Student: How does a nanobody grip a site where exposed backbone and greasy patches lie among charges of both signs? The target is dolichyl-phosphate beta-glucosyltransferase.

Target sequence: MLKKDNEKPGNVSLVIPAYNEENRIKNVMTRYLDFFPGFELIVVCDGTDNTASIVKEFMNKYPQIKLLEFNERLGKGKGIIEGMKIARGNKIGFVDSDESIDPGDVGKMVDALSGADGVIASRRLKQSRVLIKQSLMRRISSKAFNILVNIIFNLGFEDTQCGAKFFRKEAISDVLNDLKTKEFEFDVELLWKLKTKGYNVVEYPITWKHSEGSSFSLFNGPKMIFSLLKVRLWG

Starting nanobody: QVQLVESGGGLVQAGGSLRLSCAASGFTVSDSFSAWYRQAPGKEREWVAAIFPDGSETKYADSVKGRFTISRDNAKNTVYLQMNSLKPEDTAVYYCYVWKPRSYWGQGTQVTVSA

This is the structural model for those sequences.
């Protein structure tokens, strides 16, 4: 019944949250536009550097680019939400603006939506390839974070924090207005609310490399635990 | 055989109109990203109009807004560019582009607008 329009190829919206990414955004847009000339590309700029100006220059050459500018810091989660609100694709996703993920893997993740309501990139599956590893401390912190998430939310994912996720439009639209968090907890909140609504989300093994200046591992265990419990209780 | 064939170009006086057609064979244009580009002599190719896969969203370059209209007829498997109020600076070779999910380019059709 619901398979007709949801499986059309080439109808994809890709949201890119870009806070002060003037040194990366040109390469990120170029790589995705080379791989996917037909994707709707939605860049959400909430910083103060030249990121938005660079995107505007690209818009002169690429009609598929949309730019959302904000004069205040939204945070990753709100930036993604705002981008998804204007997305017109039957498949909607986001990627980090840090060049850690191969666009070829994004294409395969989008294809995998034929069998799932959501597909999330994972650095921690057997078939995943990590080309440039994070420091030992970051890897320990990341594993501890994942254990904590599974204890609190019972999600069952190996990697909730990898920066590429794609969803069928109907699944993401069903939860979009309920998402409240701004930072690392956004990914967890999103996946938990999809699970609670009965949507099927699967992990996809990707090729990944650590990117300088990209750090999730803010080592603050008690604050991290409090933030996650706050999500669980208010959700 | 997969191809895009443009037609409808030609010579027209300033202020006139032309309708370009881009017929696809070997694949369907439904749910495609489609665009018209043009290339004037000595200049780089530039996009002029685009229609997104859902068919309801269109975009236009500032130089042609209000004068050109892109559309797609899925039943005829054809993308159109209606060009009104033509100006001499619109003189160029016009190329059809369709992505689904491969890039397809037409051979181009000449549009010449005389003063």
């Amino acid at each position: 019944m619901l398979k007709k329009d949801n499986e059309k190829p080439g109808n994809v919206s890709l949201v890119i949250p870009a806070y002060n990414e003037e040194n990366r955004i040109k390469n990120v847009m170029t790589r995705y536009l080379d791989f996917f000339p037909g994707f709707e590309l939605i860049v959400v700029c909430d910083g103060t550097d030249n990121t938005a100006s660079i995107v505007k220059e690209f818009m002169n050459k690429y009609p598929q680019i949309k730019l959302l500018e904000f004069n205040e810091r939204l945070g990753k989660g709100k930036g993604i939400i705002e981008g998804m609100k204007i997305a017109r694709g039957n498949k909607i996703g986001f990627v980090d603006s840090d060049e850690s993920i191969d666009p070829g893997d994004v294409g395969k993740m989008v294809d995998a939506l034929s069998g799932a309501d959501g597909v999330i990139a994972s650095r921690r599956l057997k078939q995943s390839r990590v080309l440039i590893k994070q420091s030992l401390m970051r890897r320990i912190s990341s594993k501890a974070f994942n254990i904590l998430v599974n204890i609190i939310f019972n999600l069952g994912f190996e990697d909730t924090q990898c920066g590429a996720k794609f969803f069928r439009k109907e699944a993401i639209s069903d939860v979009l207005n309920d998402l409240k968090t701004k930072e690392f907890e956004f990914d967890v909140e999103l996946l938990w609310k999809l699970k609670t609504k009965g949507y099927n989300v699967v992990e996809y093994p990707i090729t990944w490399k650590h990117s300088e200046g990209s750090s999730f591992s803010l080592f603050n265990g008690p604050k991290m635990i409090f933030s996650l419990l706050k999500v669980r209780l208010w959700g | 055989q997969v191809q895009l064939v443009e037609s409808g170009g030609g010579l027209v006086q300033a202020g006139g109109s032309l309708r370009l057609s881009c017929a696809a064979s070997g694949f369907t244009v439904s749910d495609s990203f489609s665009a018209w580009y043009r290339q004037a002599p000595g200049k780089e190719r530039e996009w002029v109009a685009a229609i997104f896969p859902d068919g309801s969203e269109t975009k236009y370059a500032d130089s042609v807004k209000g004068r050109f209209t892109i559309s797609r007829d899925n039943a005829k498997n054809t993308v159109y560019l209606q060009m009104n109020s033509l100006k001499p600076e619109d003189t160029a070779v016009y190329y059809c582009y369709v992505w689904k999910p491969r890039s397809y380019w037409g051979q181009g059709t000449q549009v010449t607008v005389s003063a």

Tutor: It has to suit both the shape and the local charge. All structures and outcomes here are computed, and none is measured. Numbering is sequential along each chain, with no antibody scheme.

Student: The first step makes the binder replacements S56R, E57L and S103K. In CDR2, S56 hydrogen-bonds to target R88, while E57 salt-bridges target K66 and R88 but sits near target E40. In CDR3, S103 grazes target P37. Is it correct that this variant outperforms the start?

Tutor: Yes, it is predicted to, and it becomes the working design. The pose shifts: L57 rests against target R88, K103 pairs with target D34, and R56 makes only glancing contacts. Removing an acid beside target E40 may help, but this step cannot apportion credit.

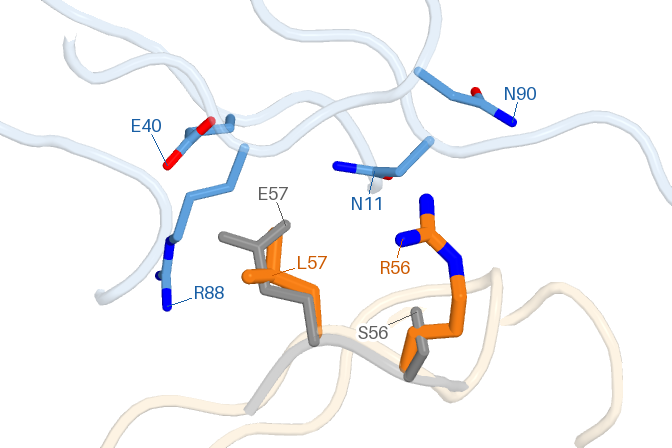
E57L and S56R near target N11, E40, R88 and N90, with old side chains gray, new ones orange and target residues blue. The close-ups each come from a single predicted structure, whose polar contacts are dashed; a bond that most other predictions lack is treated as absent in the text.

Student: Suppose L57E restores the acid where leucine lies against target R88. Which way would binding move?

Tutor: Downward, the prediction says, so leucine stays. E57 bonds to target N11 and K66 but again neighbours target E40. Repulsion probably outweighs those polar contacts.

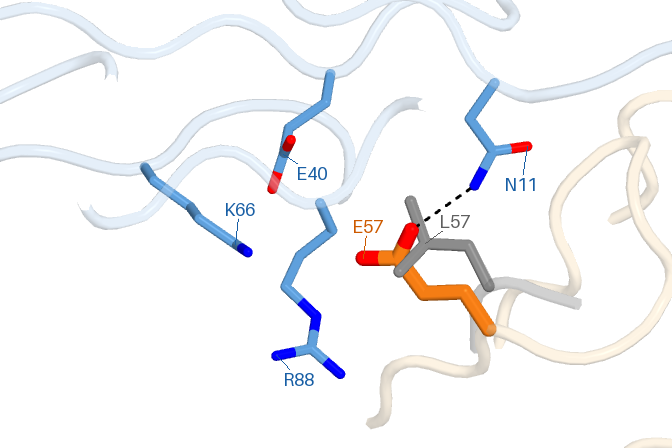
L57E beside target N11, E40, K66 and R88.

Student: In CDR2, F52 lies against target E40 and Q64, while R56 and T58 brush target R88. Will the target be bound less tightly after F52I, R56N and T58N?

Tutor: Yes, far less tightly by prediction. No reliable pose emerges. Losing the aromatic ring might matter, but any of the three replacements could be responsible.

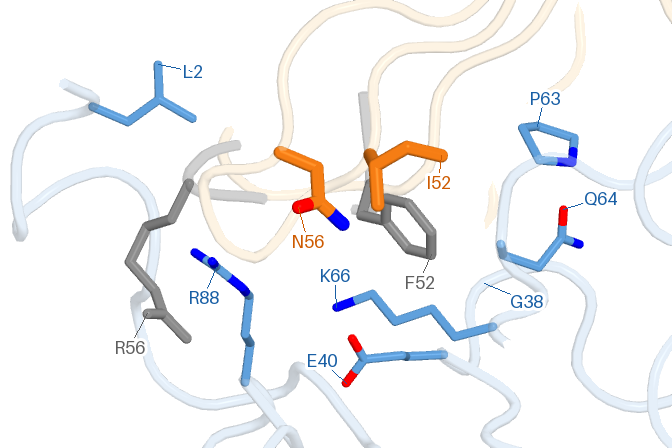
F52I and R56N with target E40, Q64 and R88.

Student: Take F52V, D54W and R56Y. Binder D54 touches target G10 and N11, and the other two sit as before. Is this a tighter or looser binder than the working design?

Tutor: Much looser in the model, with no dependable placement. Shrinking one side chain while enlarging another may spoil the fit of CDR2.

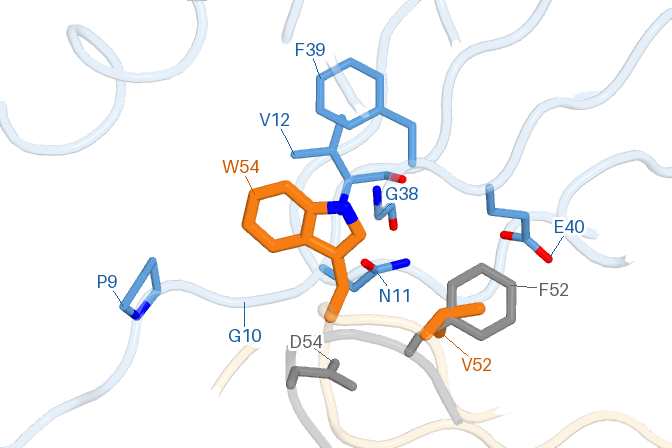
D54W and F52V overlaid on the earlier pose, near target G10, N11 and E40.

Student: How does T58N alone alter recognition, given that the threonine only skims target R88?

Tutor: Predicted recognition worsens sharply. N58 has no lasting contact, and binder D31 now touches target P9, neither of which explains the drop. This replacement could account for the earlier loss in which it accompanies F52I.

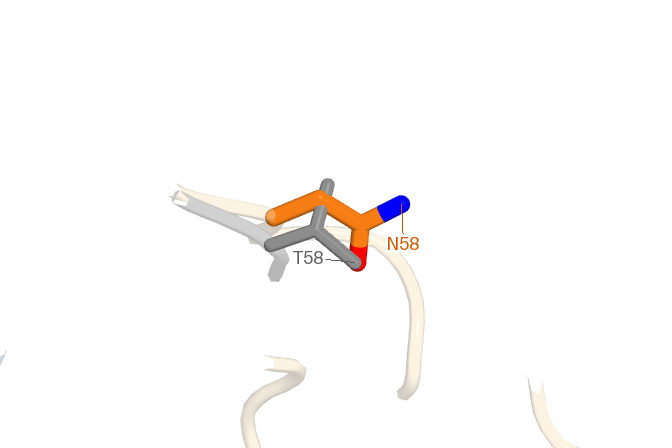
T58N, with no target residue close enough to draw.

Student: P53 in CDR2 meets target G38, while P101 in CDR3 has no steady partner. Is it correct that P53F with P101R outperforms the working design?

Tutor: No, it is predicted to underperform badly. Without a trustworthy pose, contacts cannot tell us which replacement is responsible.

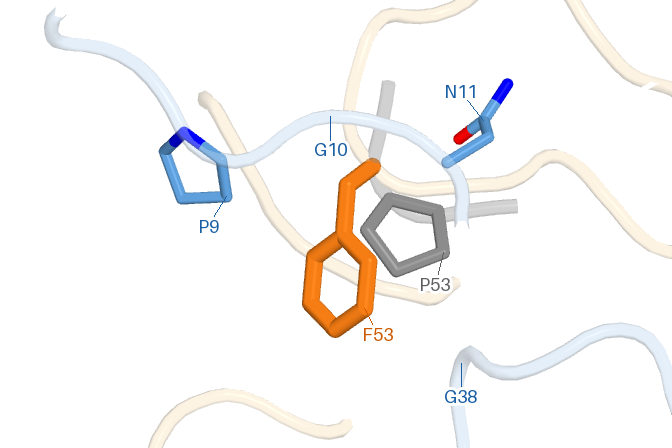
P53F near target P9, G10, N11 and G38.

Student: F52 contacts target E40 and Q64, and K103 salt-bridges target D34. If the working design acquires F52Y and K103T, where does binding go?

Tutor: Most likely far downward, and the model settles on no pose. The added hydroxyl may fit poorly, but its effect is entangled with the loss of lysine.

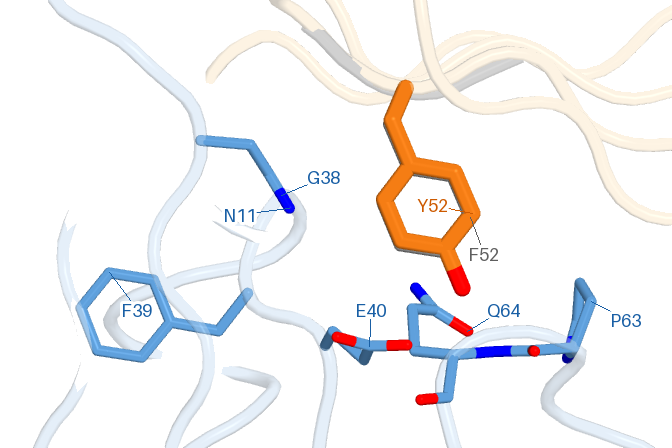
F52Y overlaid on the earlier pose, near target G38, E40 and Q64.

Student: Will the target be held less tightly after P53F alone, replacing the proline against target G38?

Tutor: Yes, predicted binding falls steeply, again without a credible pose. This replacement could explain the loss of the pair containing P101R. The existing arrangement probably needs proline's compactness or its constraint on the loop.

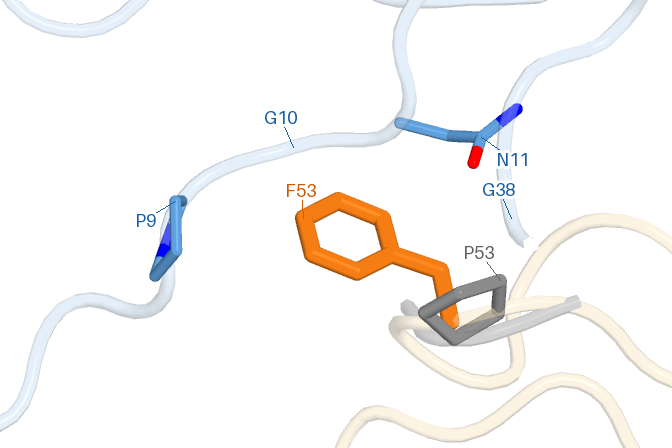
P53F overlaid on the earlier pose, beside target G10, N11 and G38.

Student: F33 in CDR1 covers target P37, G38, P63 and Q64. W99 in CDR3 meets target L33, P37 and Y62, and R56 remains peripheral. Is the F33Q, R56T and W99Q variant tighter or looser?

Tutor: Far looser, as computed, with no convincing placement. Exchanging two aromatics for amides plausibly removes too much packing, though no single replacement is isolated.

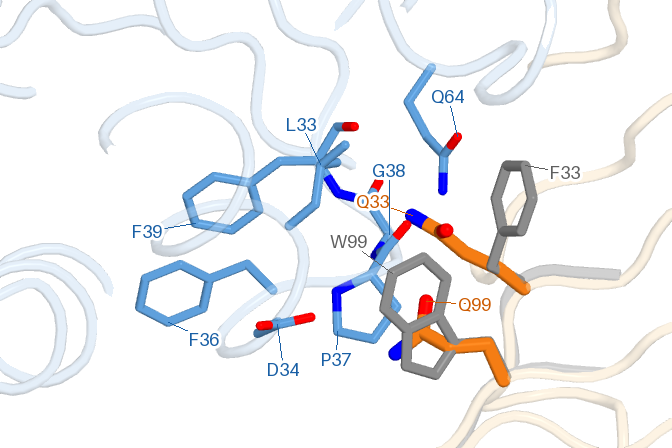
W99Q and F33Q overlaid on the earlier pose, near target L33, P37, G38 and Q64.

Student: R56 only grazes target N11, R88 and N90. How does R56L alter recognition?

Tutor: Predicted recognition is about unchanged, so the working design keeps arginine. L56 makes no stable contact, suggesting that arginine adds little. The bridge from binder K103 to target D34 also disappears, apparently at little cost.

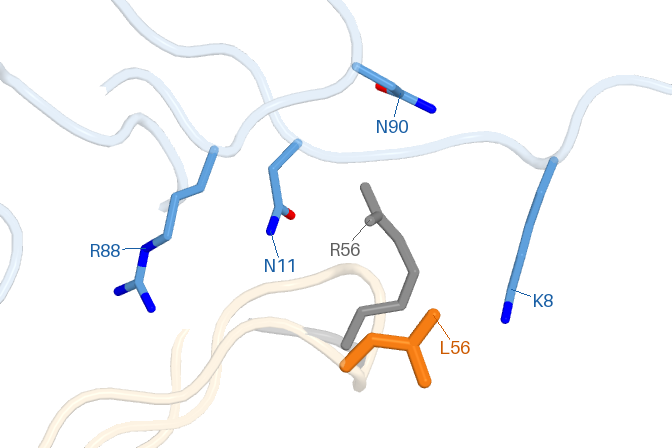
R56L with target K8, N11, R88 and N90.

Student: P53 touches target G38, and L57 touches target R88. Is it correct that combining P53F and L57E beats the working design?

Tutor: No, it is predicted to underperform. In a shifted pose, F53 finds room against target N11, E40, R88 and G89, while E57 bridges target K66 and R88 beside target E40. The ring can therefore be accommodated, but the rearrangement and like charges probably cost more than these contacts return.

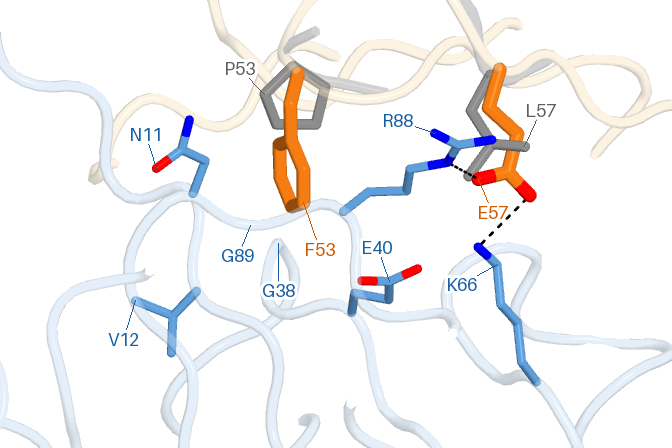
P53F and L57E near target N11, E40, K66 and R88, with the old binder overlaid on the new pose.

Student: Suppose we make F52L, D54H and R56H, altering the contacts with target E40 and Q64, the packing at target G10 and N11, and the light touch on target R88. Which way would binding move?

Tutor: Steeply downward in the prediction, leaving no reliable pose. Every variant lacking F52 so far fares badly, which suggests that its ring matters, although each carries other replacements.

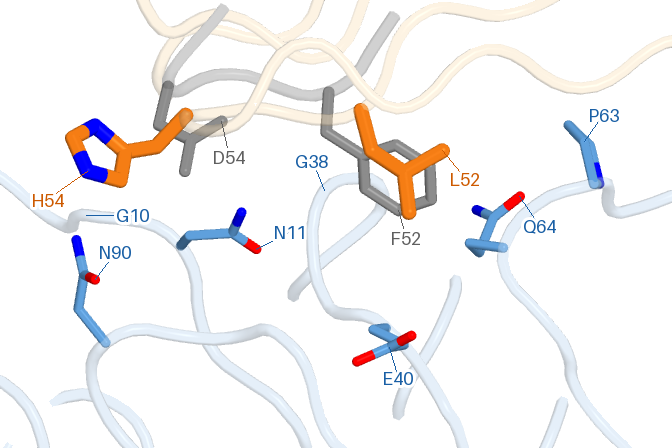
D54H and F52L near target G10, N11, E40 and Q64.

Student: W99 lies against target L33, P37 and Y62, while P101 has no steady contact. Will the target be bound less tightly after W99S and P101R?

Tutor: No, more tightly by prediction, and both join the working design. The pose shifts, and S99 hydrogen-bonds to the backbone of target P37 and G38. R101 lies along target F36 and F39, bonds to the backbone of target P9 and salt-bridges target D111, despite target K8 nearby. Serine may let the loop approach while arginine supplies reach and charge, but the credit belongs to the pair.

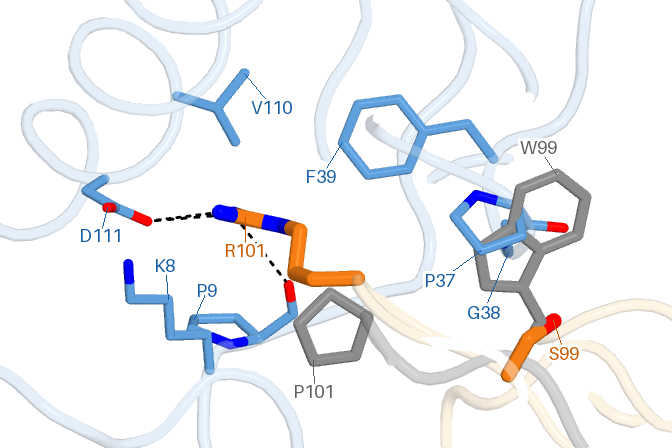
P101R and W99S near target K8, P37, G38, F39 and D111, with the old binder overlaid on the new pose.

Student: F33 now rests on target G38, P63 and Q64. How does F33H alter recognition?

Tutor: Modelled recognition worsens greatly, with no secure pose, so phenylalanine stays. Histidine is smaller and more polar, so this patch seems to want a nonpolar ring. That also fits the loss in the step containing F33Q.

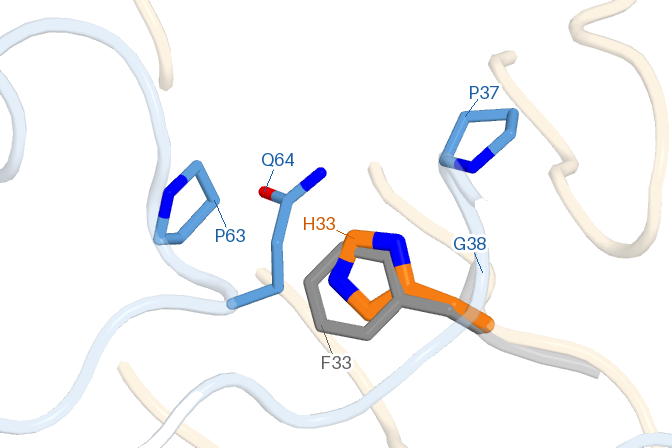
F33H overlaid on the earlier pose, near target P37, G38, P63 and Q64.

Student: R56 now just brushes target R88. Does R56S give a tighter or looser binder than the working design?

Tutor: Tighter, the model predicts, and it is kept. S56 regains its hydrogen bond to target R88, and binder T28 bonds to target D5, although R101 loses its bond to target P9. Since leucine removes the same charge without benefit in the earlier design, serine's small size and hydroxyl are the likelier explanation.

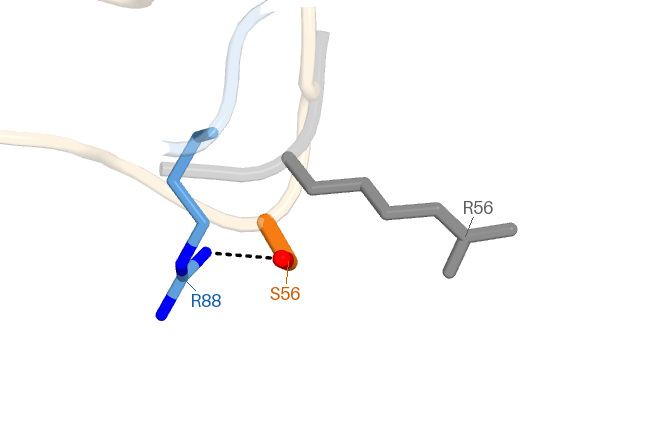
R56S beside target R88.

Student: Which design is best overall?

Tutor: This last one, predicted to bind far better than the start, with a confidently modelled interface. It carries E57L, W99S, P101R and S103K, with position 56 back at serine.

Final sequence: QVQLVESGGGLVQAGGSLRLSCAASGFTVSDSFSAWYRQAPGKEREWVAAIFPDGSLTKYADSVKGRFTISRDNAKNTVYLQMNSLKPEDTAVYYCYVSKRRKYWGQGTQVTVSA

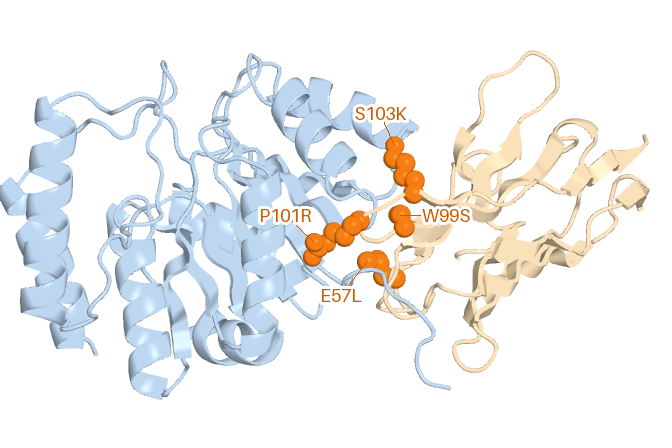
The final complex, with the target pale blue, the binder pale orange and side chains that differ from the start as orange spheres.

Student: So what does this target want from a binder?

Tutor: The predictions favor a nonpolar centre, with binder F33 over target G38, P63 and Q64, and probably F52 beside it. Binder W47, A50 and K59 also meet target P63, though no step tests them.

In CDR2, they favor proline at 53, a small hydrogen-bonding serine at 56, and uncharged leucine at 57 against target K66 and R88. In CDR3, they favor serine at 99 for the target's exposed backbone, together with arginine at 101 reaching target D111. Lysine at 103 has no separately shown benefit.

They argue against polar side chains at 33, a bulky ring at 53, asparagine at 58, and an acid at 57 beside target E40, even when it forms salt bridges.